Interviewer: The target is an AsnC family transcriptional regulator from Gammaproteobacteria, with this sequence: MSLTAFVMIKTQNHSHDWYKHFVSQVNSMPEVMTFFRTTGEYDYLLQVVVSDMKGYDSFYKKLVSSVSGLSDVTSSFSMEEIKYTTQLPLPS

The starting minibinder is: GKVTKKDVIKAVKSGKYSADELYDAVSEFLDNLLEESGSGEMEKLYLKNRKQVLKFAAKVYKFDKESDDEKEKRKLRKEYREFILDILKQFNN

Backbone model:
Amino acid sequence: MSLTAFVMIKTQNHSHDWYKHFVSQVNSMPEVMTFFRTTGEYDYLLQVVVSDMKGYDSFYKKLVSSVSGLSDVTSSFSMEEIKYTTQLPLPS
Amino acid sequence: GKVTKKDVIKAVKSGKYSADELYDAVSEFLDNLLEESGSGEMEKLYLKNRKQVLKFAAKVYKFDKESDDEKEKRKLRKEYREFILDILKQFNN
């Protein structure tokens, strides 16, 4: 009954003011379950959960209209949740 | 009735419809196609195409709202329409 998207974001703007605005906007979006700043090609990774593709449409439009300077927003949809846990691994 | 591939092609070529209207039409066609087929491979293709069309439509929408460059707006809208026609070529319906 839900659709999970992993959204990778690349920004052209690296100022602190842009960062504060971006973080504030994304944190206000209830669809965003996790929000990481990452190394590599992309600058940020979001885990987004919506009810269906129509919900993803609304989220995507909200994201790209809420902030400037996004040079790439690329998504991969989860086809199967093979493992999920919040338990930290125990020391062996 | 359900929106067909032919309906979307006609709408695109007519020149009458906004980027949002064409997005709705192609999205409805893809949604119907997934409902009729239901295979795992069709679902993967569906999600790929829906996100590509969404990304392009959002770009056109934002550019139309924010830019003063009417020549570039027309160019981007033309590219979007051609992109929709290319997407539709992937399907036999």

Designer: All structures and binding outcomes here are computed, not measured.

Interviewer: The first trial changes the binder's third helix with L54F/K55H. What happens?

Designer: The starting design has no reliable pose, so neither old residue has contacts to describe. The calculation disfavors the pair. The variant has no reliable pose either, which leaves the cause unclear.

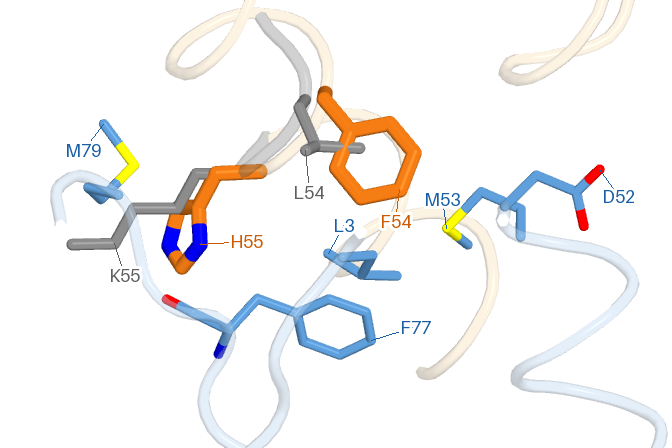
L54F/K55H near target L3, D52, M53, F77 and M79, with the old binder overlaid on the new pose, old side chains gray, new ones orange and target residues blue. In every panel, a dashed line is a polar contact in that particular model; the discussion ignores those that don't recur across predictions.

Interviewer: What about K55V/A58I, in the same helix?

Designer: Again the old contacts are unknown. This pair is also disfavored relative to the start. Both new side chains are branched and hydrophobic, but the binder's placement remains too uncertain to suggest a reason.

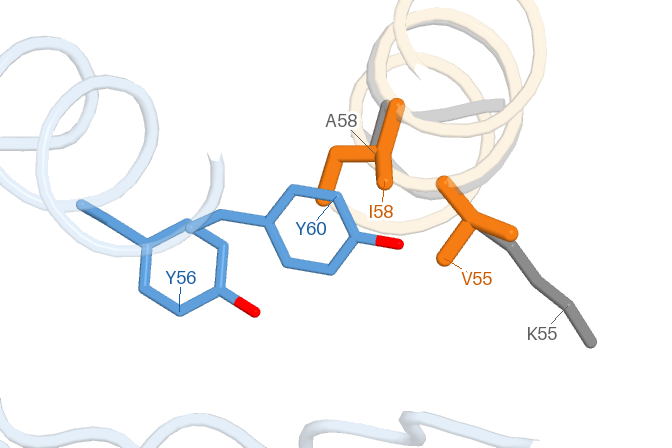
K55V/A58I near target Y56 and Y60, with the old binder overlaid on the new pose.

Interviewer: And L47K/L54A?

Designer: Neither leucine has an established partner in the starting model. Replacing them is disfavored, so the start remains the best design so far. Losing hydrophobic surface may hurt, though no dependable pose supports that reading.

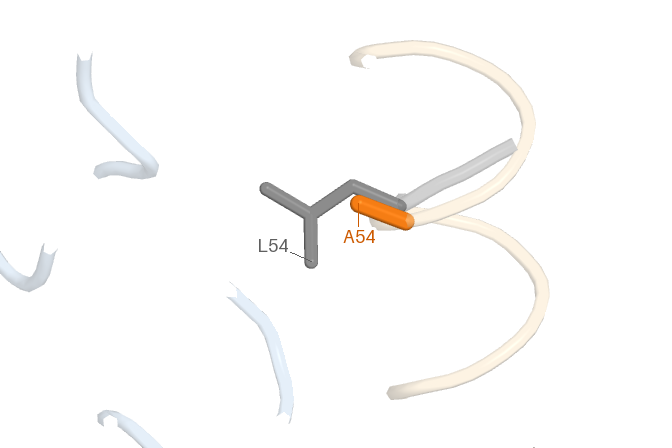
L54A, with the old binder overlaid on the new pose and no target residue close enough to draw.

Interviewer: How does K51L fare?

Designer: This third-helix lysine likewise has no assignable contacts. The calculation strongly favors the change, which is carried forward. The binder now has a defined pose, with L51 against target Y56, S75 and F77. Leucine probably suits this largely aromatic patch because it can be buried without the cost of stripping water from a charge.

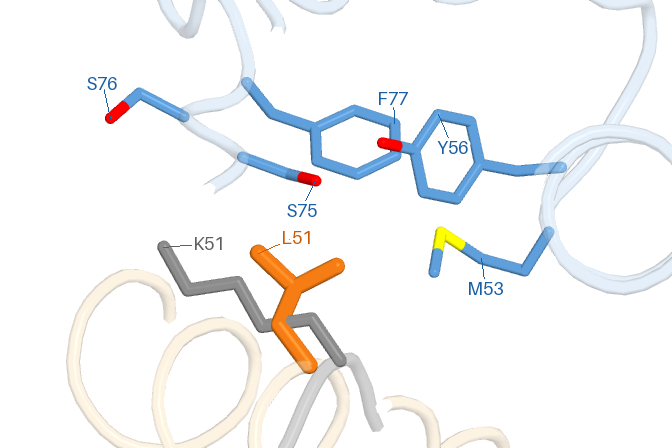
K51L with target M53, Y56, S75, S76 and F77.

Interviewer: From there, what does L54H/K62L do?

Designer: Binder L54 rests against target Y56, D57 and Y60, while binder K62 hydrogen-bonds to the target backbone at V64 and V67. The pair is disfavored. The pose shifts: H54 retains target Y56 and Y60, and L62 meets target L70, S71 and D72. Some contacts form elsewhere, but others go, including binder L51 against target Y56. Either a polar ring at 54 or the loss of lysine's hydrogen bonds could be responsible.

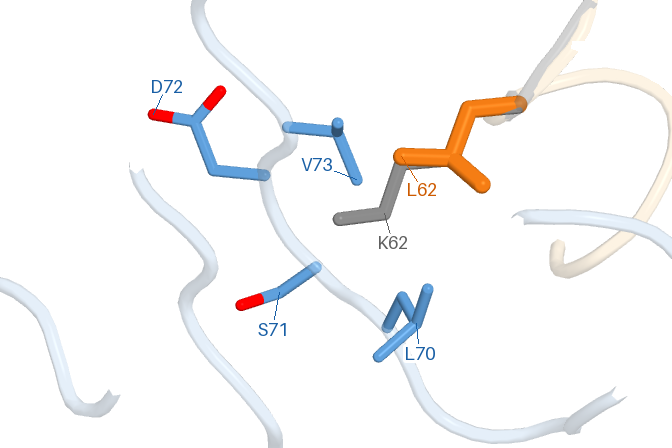
K62L near target L70, S71, D72 and V73, with the old binder overlaid on the new pose.

Interviewer: What comes of Y23F/L51Q?

Designer: Y23, in the binder's second helix, touches and hydrogen-bonds to target D57, and L51 lies against target Y56, S75 and F77. The calculation favors this pair, and both changes are kept. F23 still touches D57, without the hydrogen bond. Q51 contacts S75 and F77 and hydrogen-bonds to the S75 backbone, while binder L54 gains target K61. The new bond or the adjusted packing might help, but this trial cannot separate the changes.

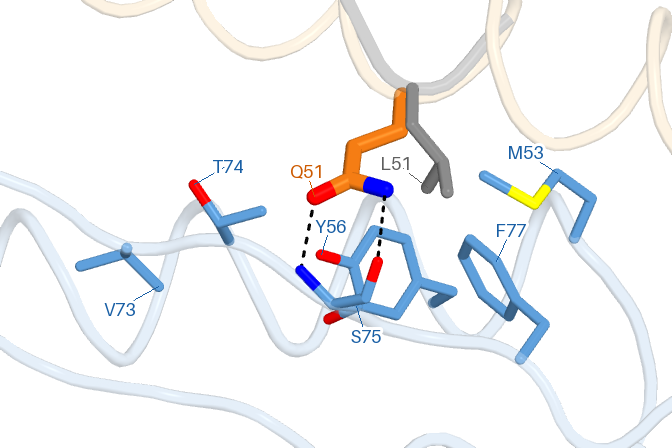
L51Q with target M53, Y56, V73, T74, S75 and F77.

Interviewer: And Y61I, farther along the third helix?

Designer: Binder Y61 makes no consistent contact with the target. Isoleucine is favored and joins the best design so far. It has no consistent contact either, but binder D20 gains a salt bridge to target K61, while binder Q51 loses target F77. The benefit may be indirect, perhaps through how the binder's helices settle together.

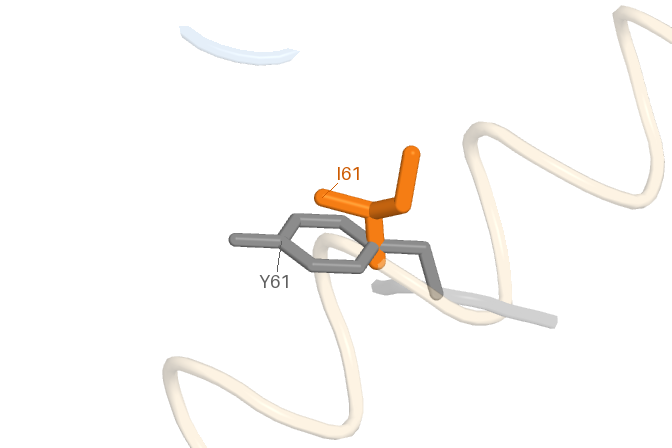
Y61I, with no target residue close enough to draw.

Interviewer: What happens with R50W/K55M?

Designer: Binder R50 leans on target M53 and forms a salt bridge with D57. Binder K55 lies against target Y60, pairs with D72 and hydrogen-bonds to T74. Replacing both is strongly disfavored, and the model no longer places the binder reliably. Removing the positive partners of those aspartates is a plausible cause, though tryptophan's bulk could also contribute.

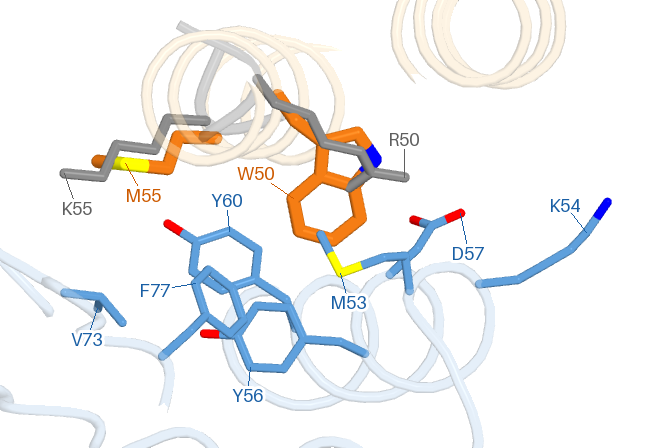
R50W/K55M with target M53, K54, Y56, D57, Y60, V73 and F77.

Interviewer: How about Q51N/K62M?

Designer: Binder Q51 touches target S75 and bonds to its backbone, and binder K62 bonds to the backbone of target V64. The calculation disfavors the combination. N51 now touches target F77 and M62 touches target S65, with neither hydrogen bond retained. Asparagine may be too short to reach, and methionine's side chain has no donor, so either could account for the decline.

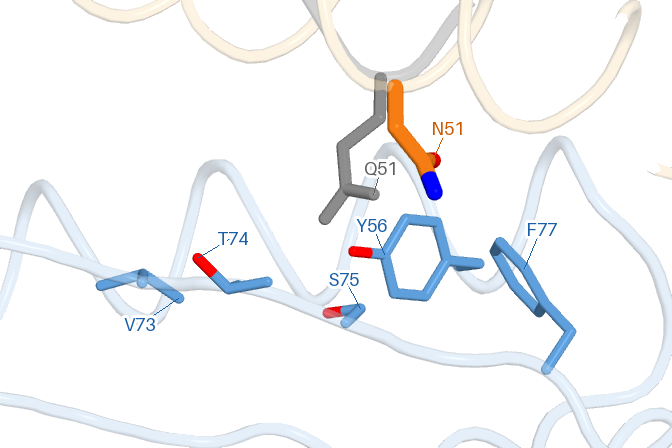
Q51N with target Y56, V73, T74, S75 and F77.

Interviewer: What does L54F do on its own?

Designer: Binder L54 nestles among Y56, D57, Y60 and K61 on the target helix. Phenylalanine is strongly disfavored, and no dependable pose remains. Since both residues are hydrophobic, the likely problem is shape: a large, rigid ring may not fit where leucine does.

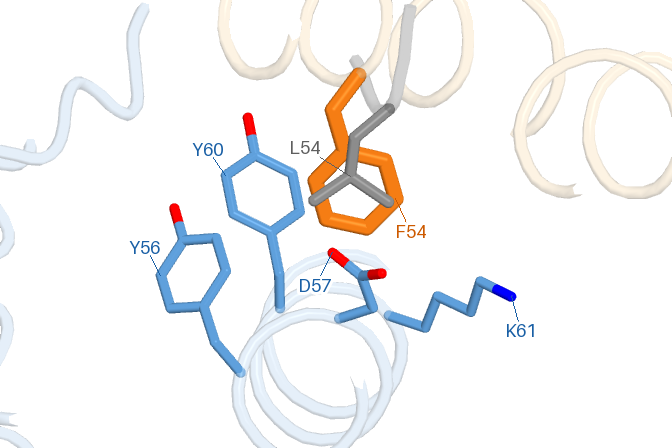
L54F with target Y56, D57, Y60 and K61.

Interviewer: And S27A, in the binder's second helix?

Designer: S27 has no regular partner on the target. The calculation is essentially indifferent, so serine stays. Alanine also makes no lasting contact, consistent with a position outside the interface.

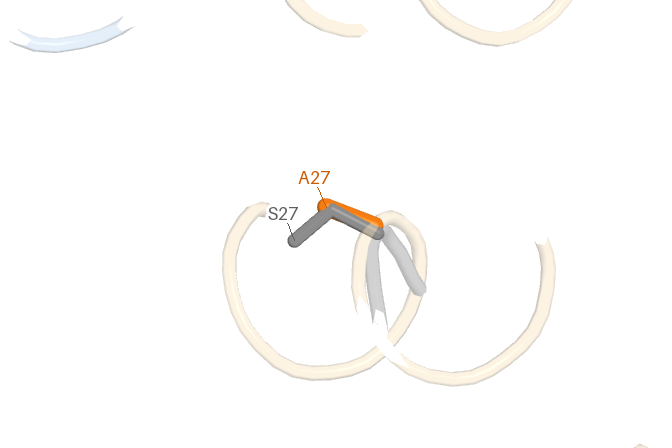
S27A, with no target residue near enough to show.

Interviewer: How does F23Y/L54V compare?

Designer: Binder F23 touches target D57, and L54 sits among target Y56, D57, Y60 and K61. This pair is disfavored. Y23 regains its hydrogen bond to D57 and also touches K61, while binder Y46 and Q51 pick up target M53 and F77, respectively. V54, however, loses Y56. The shorter valine may underfill its site, although tyrosine could share the blame. Added contacts do not guarantee better predicted binding.

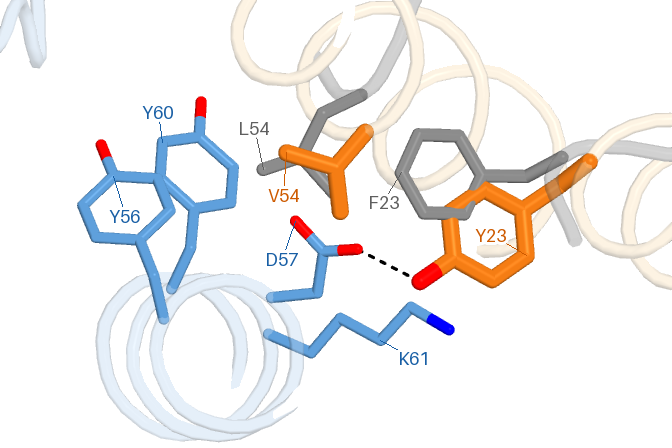
F23Y/L54V with target Y56, D57, Y60 and K61.

Interviewer: What about S27A/Q51L?

Designer: Binder S27 still lacks a steady contact, and Q51 touches target S75 and bonds to its backbone. The calculation favors the pair, and both are carried forward. A27 has no steady partner, while L51 spans target Y56, S75 and F77. Binder F23 and I61 now reach target K61, and binder A58 meets target V64.

Because S27A alone is neutral, leucine's packing against the aromatic rings is the likelier source of the gain. That suggests the earlier Y23F/L51Q result may owe more to phenylalanine than to glutamine, although the surrounding sequence differs.

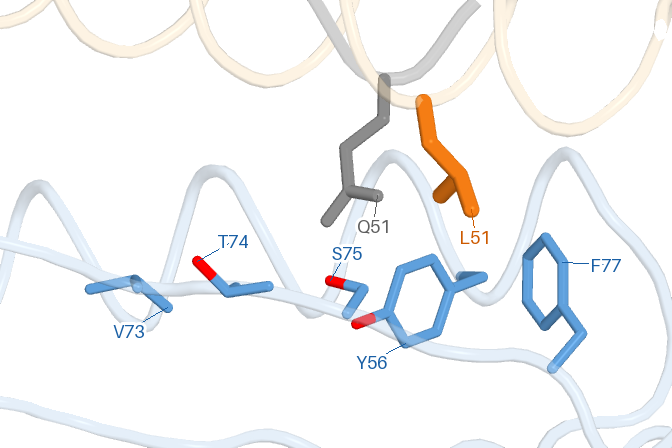
Q51L with target Y56, V73, T74, S75 and F77.

Interviewer: What is the effect of L47V?

Designer: L47, in the binder's third helix, lies against target M53 and F77. Valine is disfavored. It keeps only F77, while binder L51 loses target S75 and binder K55 loses its packing against target Y60. Leucine's extra reach probably helps seat this stretch of helix.

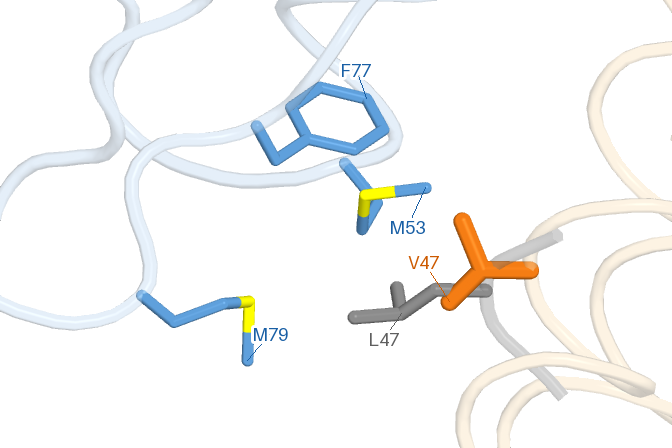
L47V with target M53, F77 and M79.

Interviewer: And E66Q?

Designer: Binder E66, far along the third helix, only grazes target S65. The result is about even, and glutamate stays. Q66 hydrogen-bonds to the S65 backbone, but binder L47 loses target M53. These effects may cancel, or a bond at the interface's edge may be worth little.

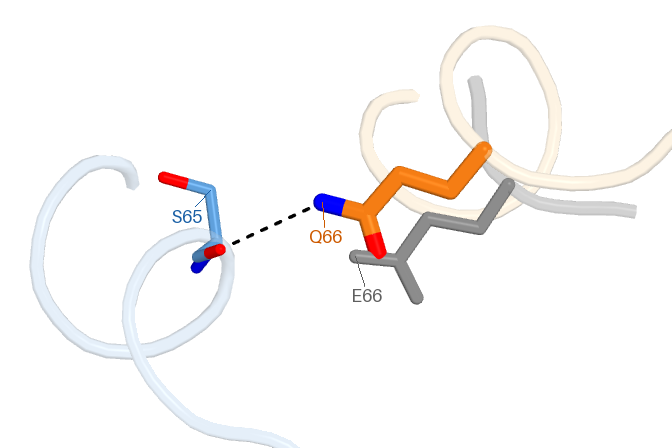
E66Q with target S65.

Interviewer: How does R50L/E66P fare?

Designer: Binder R50 contacts target M53 and forms its salt bridge with D57, while E66 brushes target S65. The calculation strongly disfavors the pair. The binder adopts a different pose, with L50 scarcely reaching D57 and P66 making no steady contact. The lost salt bridge is a plausible cause, as with R50W/K55M, but proline could also disrupt the helix.

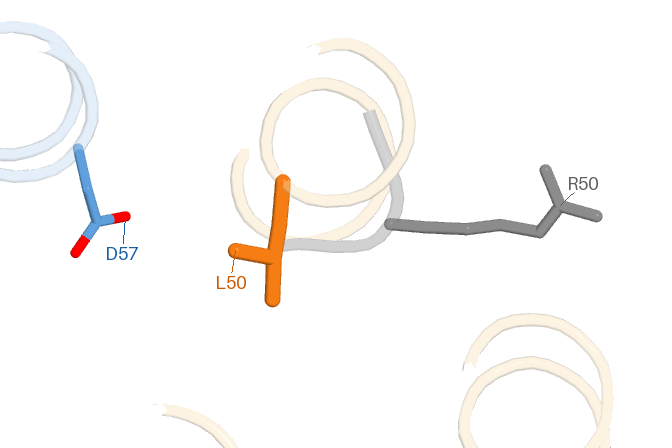
R50L near target D57, with the old binder overlaid on the new pose.

Interviewer: Which design ranks highest overall?

Designer: The one carrying Y23F/S27A/K51L/Y61I. It is strongly favored over the start and has a confidently predicted interface. Its sequence is: GKVTKKDVIKAVKSGKYSADELFDAVAEFLDNLLEESGSGEMEKLYLKNRLQVLKFAAKVIKFDKESDDEKEKRKLRKEYREFILDILKQFNN

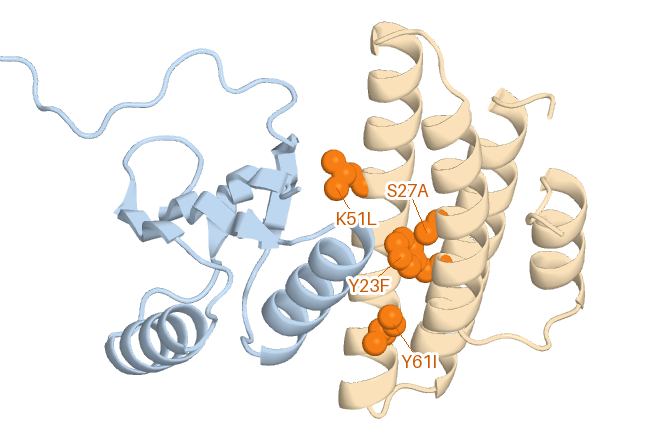
The whole final complex, with the target pale blue, the binder pale orange and side chains that differ from the start as orange spheres.

Interviewer: So what does this target want from a binder?

Designer: The predictions favor a helix with a row of leucines: binder L47 against target M53 and F77, L51 against target Y56, S75 and F77, and L54 among target Y56, D57, Y60 and K61. Binder A58 extends that hydrophobic face to target Y60 and V64, while binder F23 and I61 pack against target K61.

Around this core, the favored design matches the target's charges. Binder R50 pairs with target D57, K55 with target D72, and D20 with target K61. At one end, binder K62 donates hydrogen bonds to the target backbone at V64 and V67; at the other, binder E43 and K44 rest against target M79.

The clearest things to avoid in the binder are lysine at 51, phenylalanine at 54 and the shorter valine at 47. Smaller residues at 54, proline at 66 and replacements of R50, K55 or K62 are also disfavored, though only paired changes speak to those. Overall, predicted binding is best with leucine-sized side chains in the center and long, charged ones reaching polar partners at the rim.